The target is an aminomethyltransferase folate-binding domain-containing protein from Betaproteobacteria.

Target sequence: MIERHSAIAALLAQASEAHQMAHSTVTISERRPLTILQVSAFGSTQQETAAALSSILNINLPSPNQMTSNAILSVRLLGPGIWQIVGDLYATIQAQALRVALSGLASVVDLSHARTAIVVSGAAAQRTLNKFCSLDLALEHFGVGAATNTRVGHIGMTLTRGSDELTFELLVFRGYAEHVLEALLEAGAEFGLRVEP

Starting nanobody, numbered sequentially along the chain: EVQLVESGGGLVQPGGSLRLSCTTSTSLSNLLAMGWYRQAPGKQRELVASITVLGFTEYADSMKGRFTISRDNARNTVFLEMNNLTTEDTAVYYCNAKAARRGSSTYDYWGQGTQVTVSS

All structures and binding effects described here are predicted by computation; none has been measured in a lab.

What does L32F, in the nanobody's CDR1, do?

Prediction: The variant is predicted to bind worse. The binder's Leu32 rests against Ala52, Ser55 and Ile56 on a target helix, whereas with phenylalanine the nanobody has no reliable placement. The rigid ring may be too bulky for this spot. The starting design remains the parent sequence, the best so far and the base for the next trial.

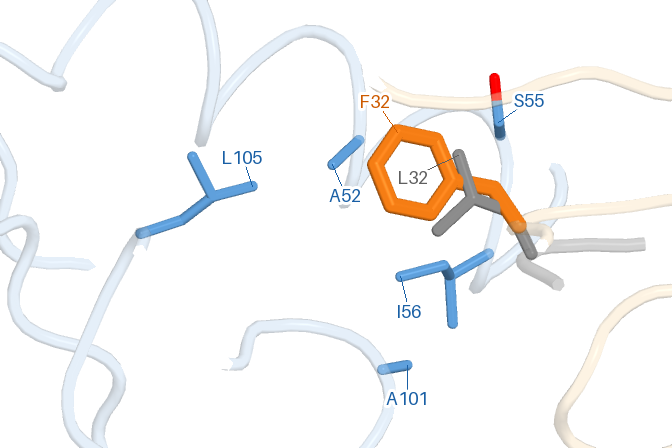
L32F near target Ala52, Ser55 and Ile56, with the old side chain in gray, the new one in orange and target residues in blue. These views use one predicted model apiece and draw its polar contacts as dashes; the description keeps to bonds found in a majority of the models.

How do L54F in CDR2 and S104G in CDR3 fare together?

Prediction: Predicted affinity falls sharply. In the parent sequence, Leu54 nestles among target Ile56, Gln94, Ala97 and Leu98, and Ser104 lies against target Gln47. The variant has no convincing bound arrangement. The ring could crowd that largely nonpolar patch, or glycine could loosen CDR3, but the trial cannot separate the two.

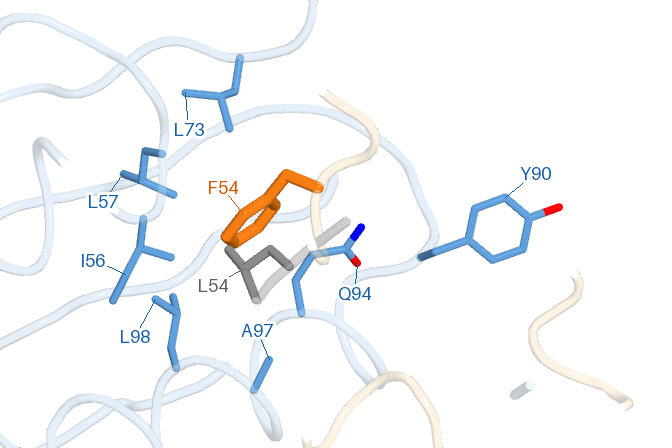
L54F among target Ile56, Gln94, Ala97 and Leu98.

What about K98Q, at the base of CDR3?

Prediction: This nanobody is predicted to bind much worse. Its original Lys98 only grazes target Ser55, yet with glutamine the docking becomes uncertain. Losing a positive charge might matter, though so faint a contact does not explain the drop.

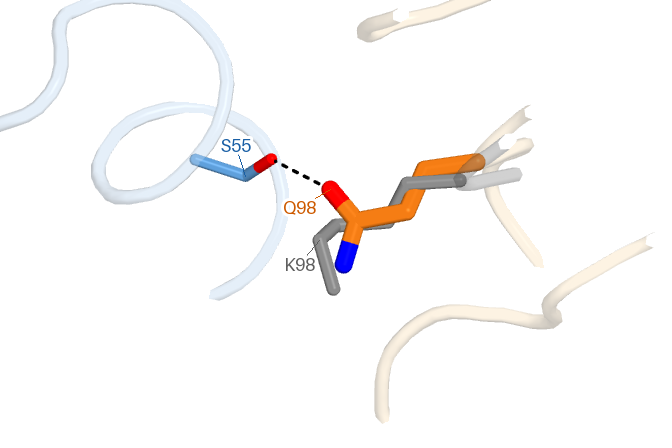
K98Q beside target Ser55.

Does S104N change the picture?

Prediction: Predicted affinity is far lower. The binder's Ser104 sits against target Gln47, and with asparagine no dependable complex emerges. Both side chains are small and polar, and the contacts leave the size of the loss unexplained.

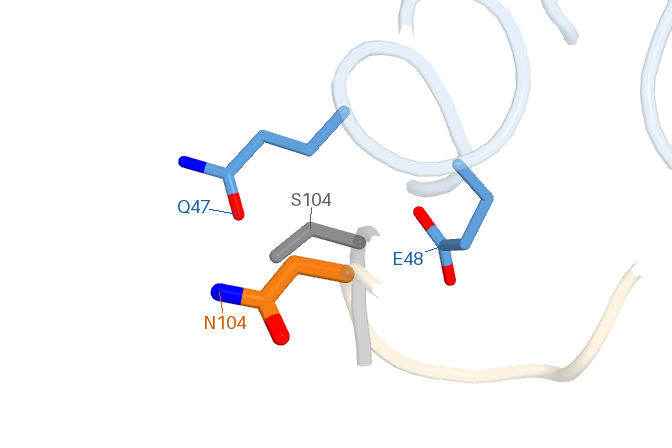
S104N near target Gln47 and Glu48.

What happens with F56I in CDR2?

Prediction: Predicted affinity rises. The binder's Phe56 lies across target Leu57, Ile72 and Leu73, while isoleucine keeps Leu57 and Ile72 and gives up Leu73. A compact, branched side chain seems to fit this greasy patch better than a broad ring. F56I joins the parent sequence, so binder and target now each have an Ile56.

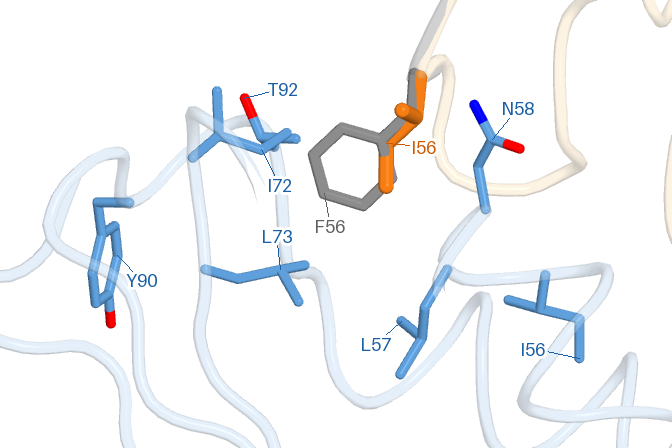
F56I beside target Leu57, Ile72 and Leu73.

What comes of pairing A100Q with S104Y in CDR3?

Prediction: The pair is predicted to bind worse. The binder's Ala100 only brushes target Leu105, and glutamine settles more fully against it. Binder Ser104, which now just skims target Gln47 and Ala51, becomes a tyrosine skimming Glu48. A polar amide may be a poor partner for leucine, but either swap could be responsible.

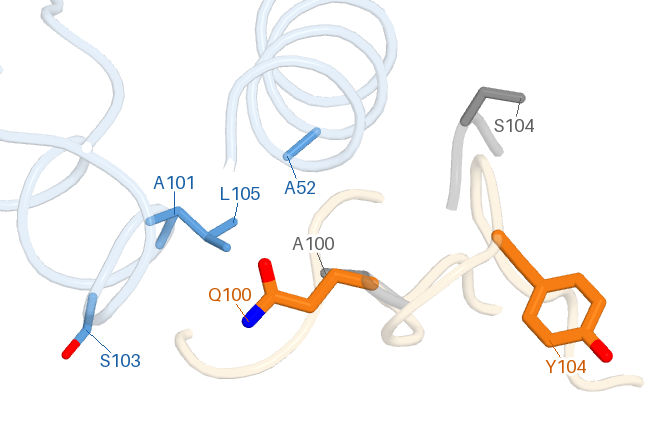
S104Y and A100Q with target Ala52, Ala101, Ser103 and Leu105, the old binder overlaid on the new pose.

How does the nanobody respond to R102N and G103N, neighbors in CDR3?

Prediction: Predicted affinity falls steeply. In the parent sequence, Arg102 lightly touches target Ser44, Thr45 and Glu48, and the Gly103 backbone hydrogen-bonds to that glutamate. The variant cannot be placed with confidence. It loses both a positive charge near an acidic residue and glycine's backbone freedom, and either might matter.

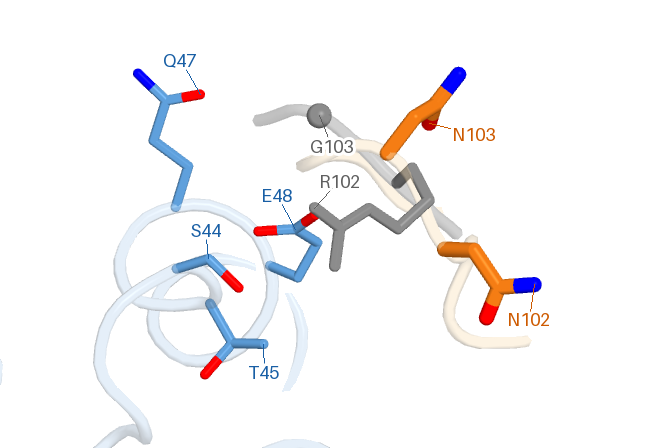
R102N and G103N near target Ser44, Thr45 and Glu48, with the variant overlaid on the earlier design's pose.

And R102Y on its own?

Prediction: Predicted affinity is lower. Tyrosine keeps a glancing contact with target Glu48 but loses arginine's light touches on Ser44 and Thr45. Arginine's attraction to the glutamate may be useful even without close packing, which would also fit the previous trial.

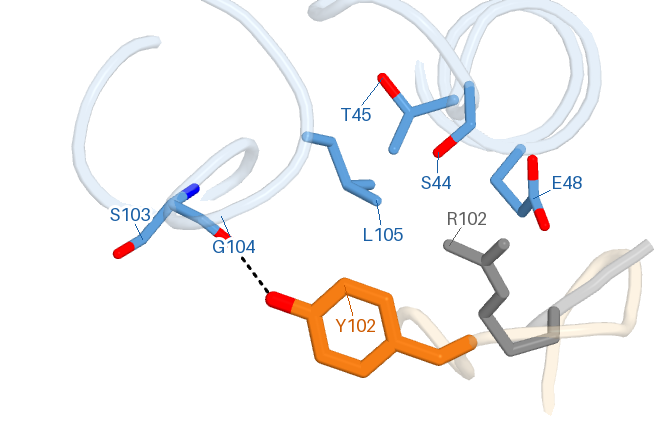
R102Y near target Ser44, Thr45 and Glu48.

What do N30T in CDR1 and T106V in CDR3 do together?

Prediction: This design is predicted to bind better. Binder position 30 grazes target Val100 before and after, and position 106 stays against target Ala51. Valine has nearly threonine's shape, with a methyl in place of the hydroxyl, which plausibly suits a nonpolar alanine. Neither swap is tested alone, so the credit cannot be divided. Both enter the parent sequence.

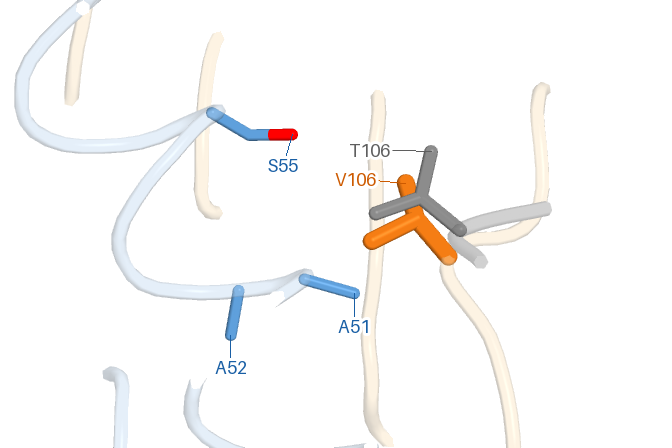
T106V beside target Ala51, Ala52 and Ser55.

What is the effect of L54I?

Prediction: Predicted affinity is about the same. The binder's Leu54 now contacts target Ile56, Gln94 and Leu98, with a backbone hydrogen bond to Gln94. Isoleucine retains only the packing against target Ile56. Its similar size and greasiness may be enough, though the contacts do not show why the losses cost so little. The parent sequence keeps leucine.

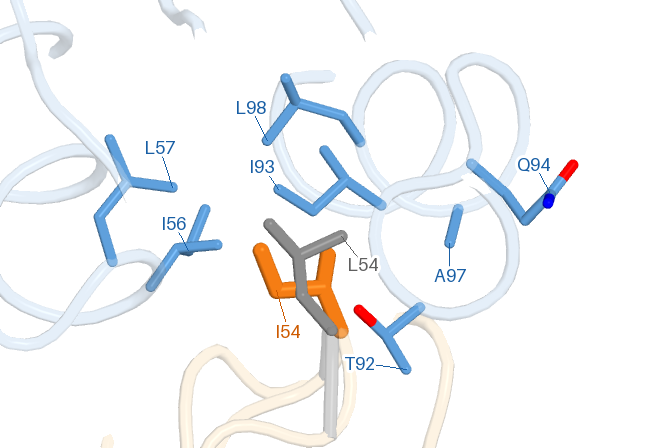
L54I among target Ile56, Gln94 and Leu98.

How does I56M in the binder compare?

Prediction: Methionine is predicted to make the nanobody bind worse. It keeps isoleucine's contacts with target Leu57 and Ile72 and also reaches Leu73, as phenylalanine does. Meanwhile, the hydrogen bond from binder Glu58 to target Asn58 disappears. The longer side chain may shift CDR2, gaining a contact at a neighbor's expense.

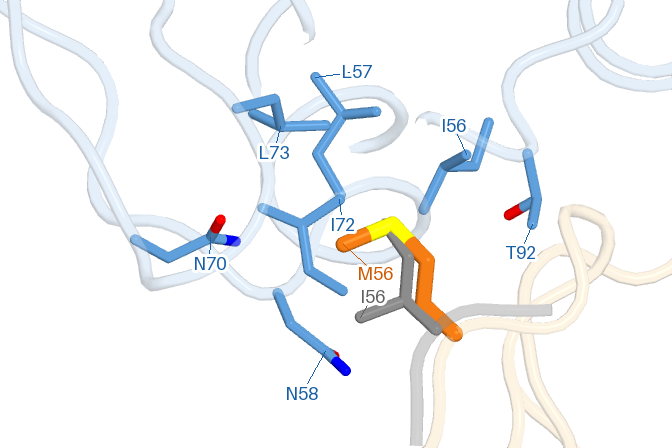
I56M near target Leu57, Asn58, Ile72 and Leu73.

What if S29N in CDR1 is combined with K98N?

Prediction: Predicted affinity falls. Binder position 29 remains in faint contact with target Val100 and Ala101. Binder Asn98 hydrogen-bonds to target Ser55, which lysine only brushes, so a new hydrogen bond is no guarantee of a gain. As with K98Q, the lost charge may matter, although S29N could contribute here.

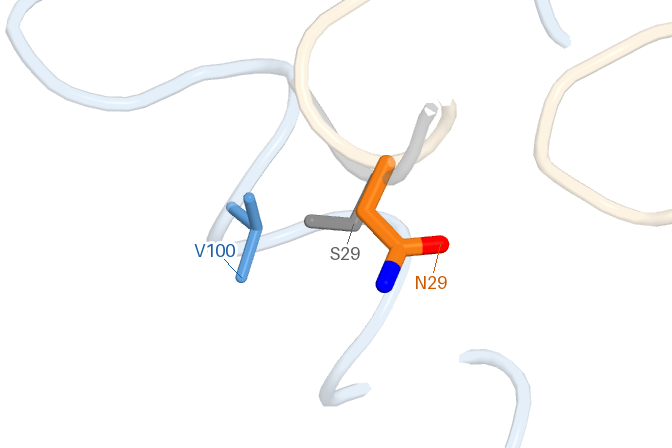
S29N beside target Val100.

Where do L54Y and E58D, both in CDR2, lead?

Prediction: The variant is predicted to bind far worse. In the parent sequence, Leu54 fits against target Ile56, Gln94 and Leu98, and Glu58 hydrogen-bonds to target Asn58. After the swaps, no binding mode is well defined. Tyrosine may be too large, the shorter aspartate may fail to reach its partner, or both.

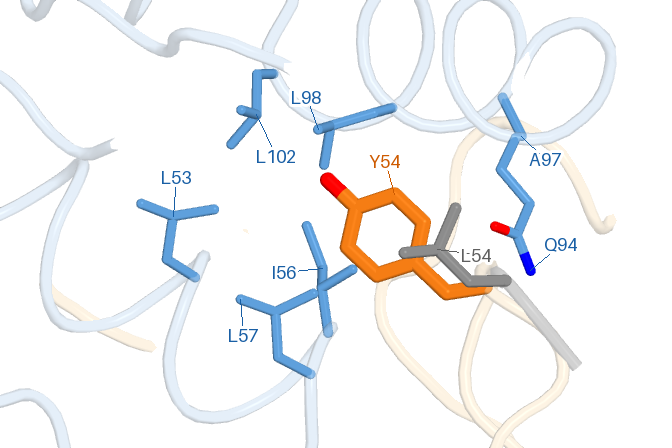
L54Y among target Ile56, Gln94 and Leu98, with the variant overlaid on the earlier design's pose.

Does S29V make a difference?

Prediction: Predicted affinity is essentially unchanged. The binder's Ser29 skims target Val100 and Ala101, whereas valine sits snugly against Val100. The nonpolar match brings no clear benefit, perhaps because it lies at the rim of the interface. Serine stays in the parent sequence.

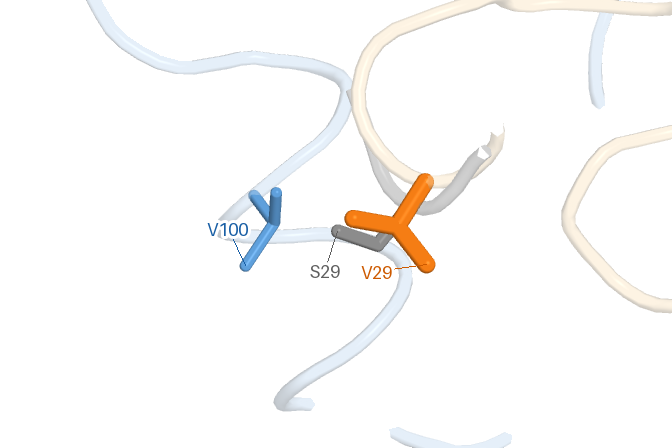
S29V beside target Val100.

What does V106M do?

Prediction: With methionine, predicted affinity is lower. The binder's Val106 rests on target Ala51, and methionine keeps that contact while extending to Ser55. Pinning a long, flexible side chain beside a polar serine may cost more than the added contact returns.

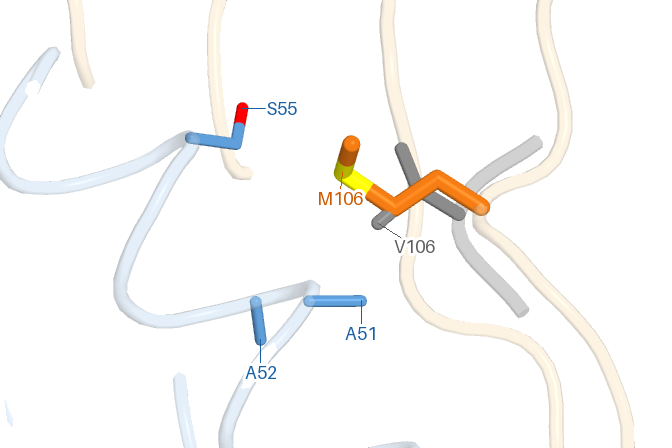
V106M beside target Ala51, Ala52 and Ser55.

How about L32D together with L54K?

Prediction: Predicted affinity falls a long way. Both binder leucines lean on target Ile56, with Leu32 also meeting Ala52 and Ser55, and Leu54 meeting Gln94 and Leu98. The variant finds no trustworthy position on the target. Burying charges against a mostly nonpolar surface is probably costly, though each swap's share is unknown.

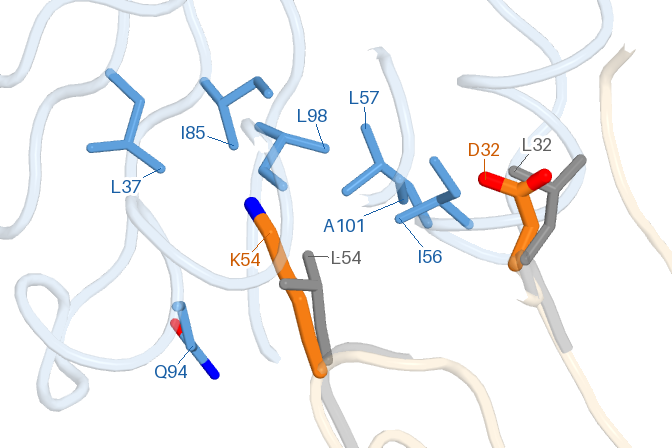
L54K and L32D near target Ile56, Gln94, Leu98 and Ala101, with the variant overlaid on the earlier design's pose.

What follows from I56P plus S104G?

Prediction: This combination is predicted to bind much worse. In the parent sequence, Ile56 presses against target Leu57 and Ile72, while Ser104 now just brushes target Glu48. The variant's placement is too uncertain to assign contacts. Proline may distort the CDR2 backbone, but S104G also accompanies an earlier large loss and cannot be ruled out.

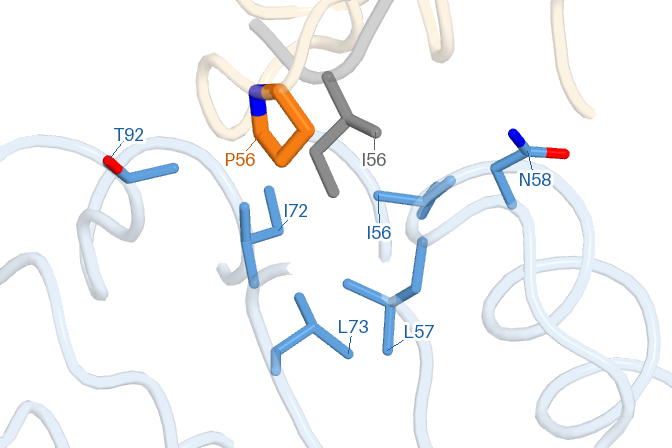
I56P near target Leu57, Ile72 and Leu73.

How does I56V in the binder fare?

Prediction: Predicted affinity is much lower. Isoleucine touches target Leu57 and Ile72, whereas valine, one carbon smaller, reaches only Ile72. Alongside the phenylalanine and methionine results, this suggests a narrow preference for a side chain just large enough to reach target Leu57. The parent sequence keeps isoleucine.

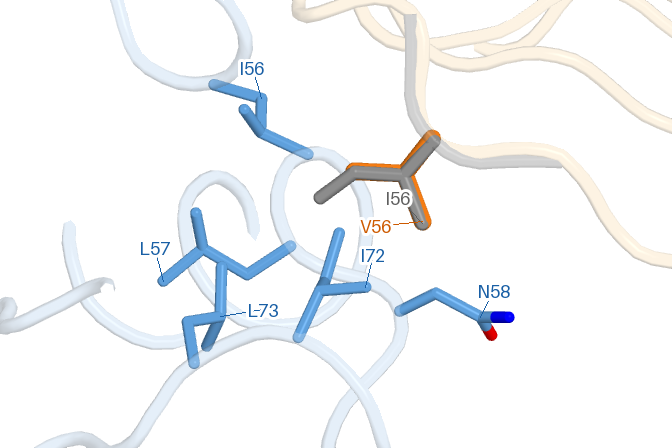
I56V near target Leu57, Ile72 and Leu73.

The best design overall carries N30T, F56I and T106V. It is predicted to bind far better than the starting nanobody, with moderate confidence in the modelled interface.

Final sequence: EVQLVESGGGLVQPGGSLRLSCTTSTSLSTLLAMGWYRQAPGKQRELVASITVLGITEYADSMKGRFTISRDNARNTVFLEMNNLTTEDTAVYYCNAKAARRGSSVYDYWGQGTQVTVSS

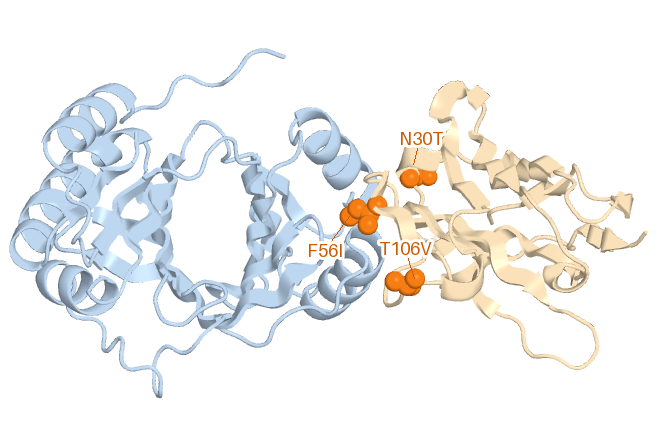
The final complex, with the target in pale blue, the binder in pale orange and the side chains changed by N30T, F56I and T106V as orange spheres.

So what does this target want from a binder? The predictions favor medium-sized aliphatic side chains around the target helix carrying Ala51, Ile56 and Leu57. Binder Leu32, Thr52, Val53 and Leu54 gather around target Ile56, with Thr52 also hydrogen-bonding to its backbone. Leucine is preferred over phenylalanine at binder position 32, while leucine and isoleucine do about equally well at 54. At binder position 56, isoleucine is the best of the residues tried, spanning target Leu57 and Ile72. Binder Val106, which arrives together with Thr30, covers target Ala51. Hydrogen bonds from binder Glu58 to target Asn58 and from the Leu54 backbone to target Gln94 complete the modelled interface.

The predictions also favor leaving the binder's Lys98, Arg102 and Ser104 alone, however light their contacts look. They disfavor extra bulk at binder positions 32, 56 and 106, and trimming 56 to valine. Rings at 54, charges at 32 or 54, proline at 56 and replacing Gly103 look risky too, although that evidence comes only from paired swaps. On this surface, predicted affinity seems to depend more on matching size and shape than on adding contacts.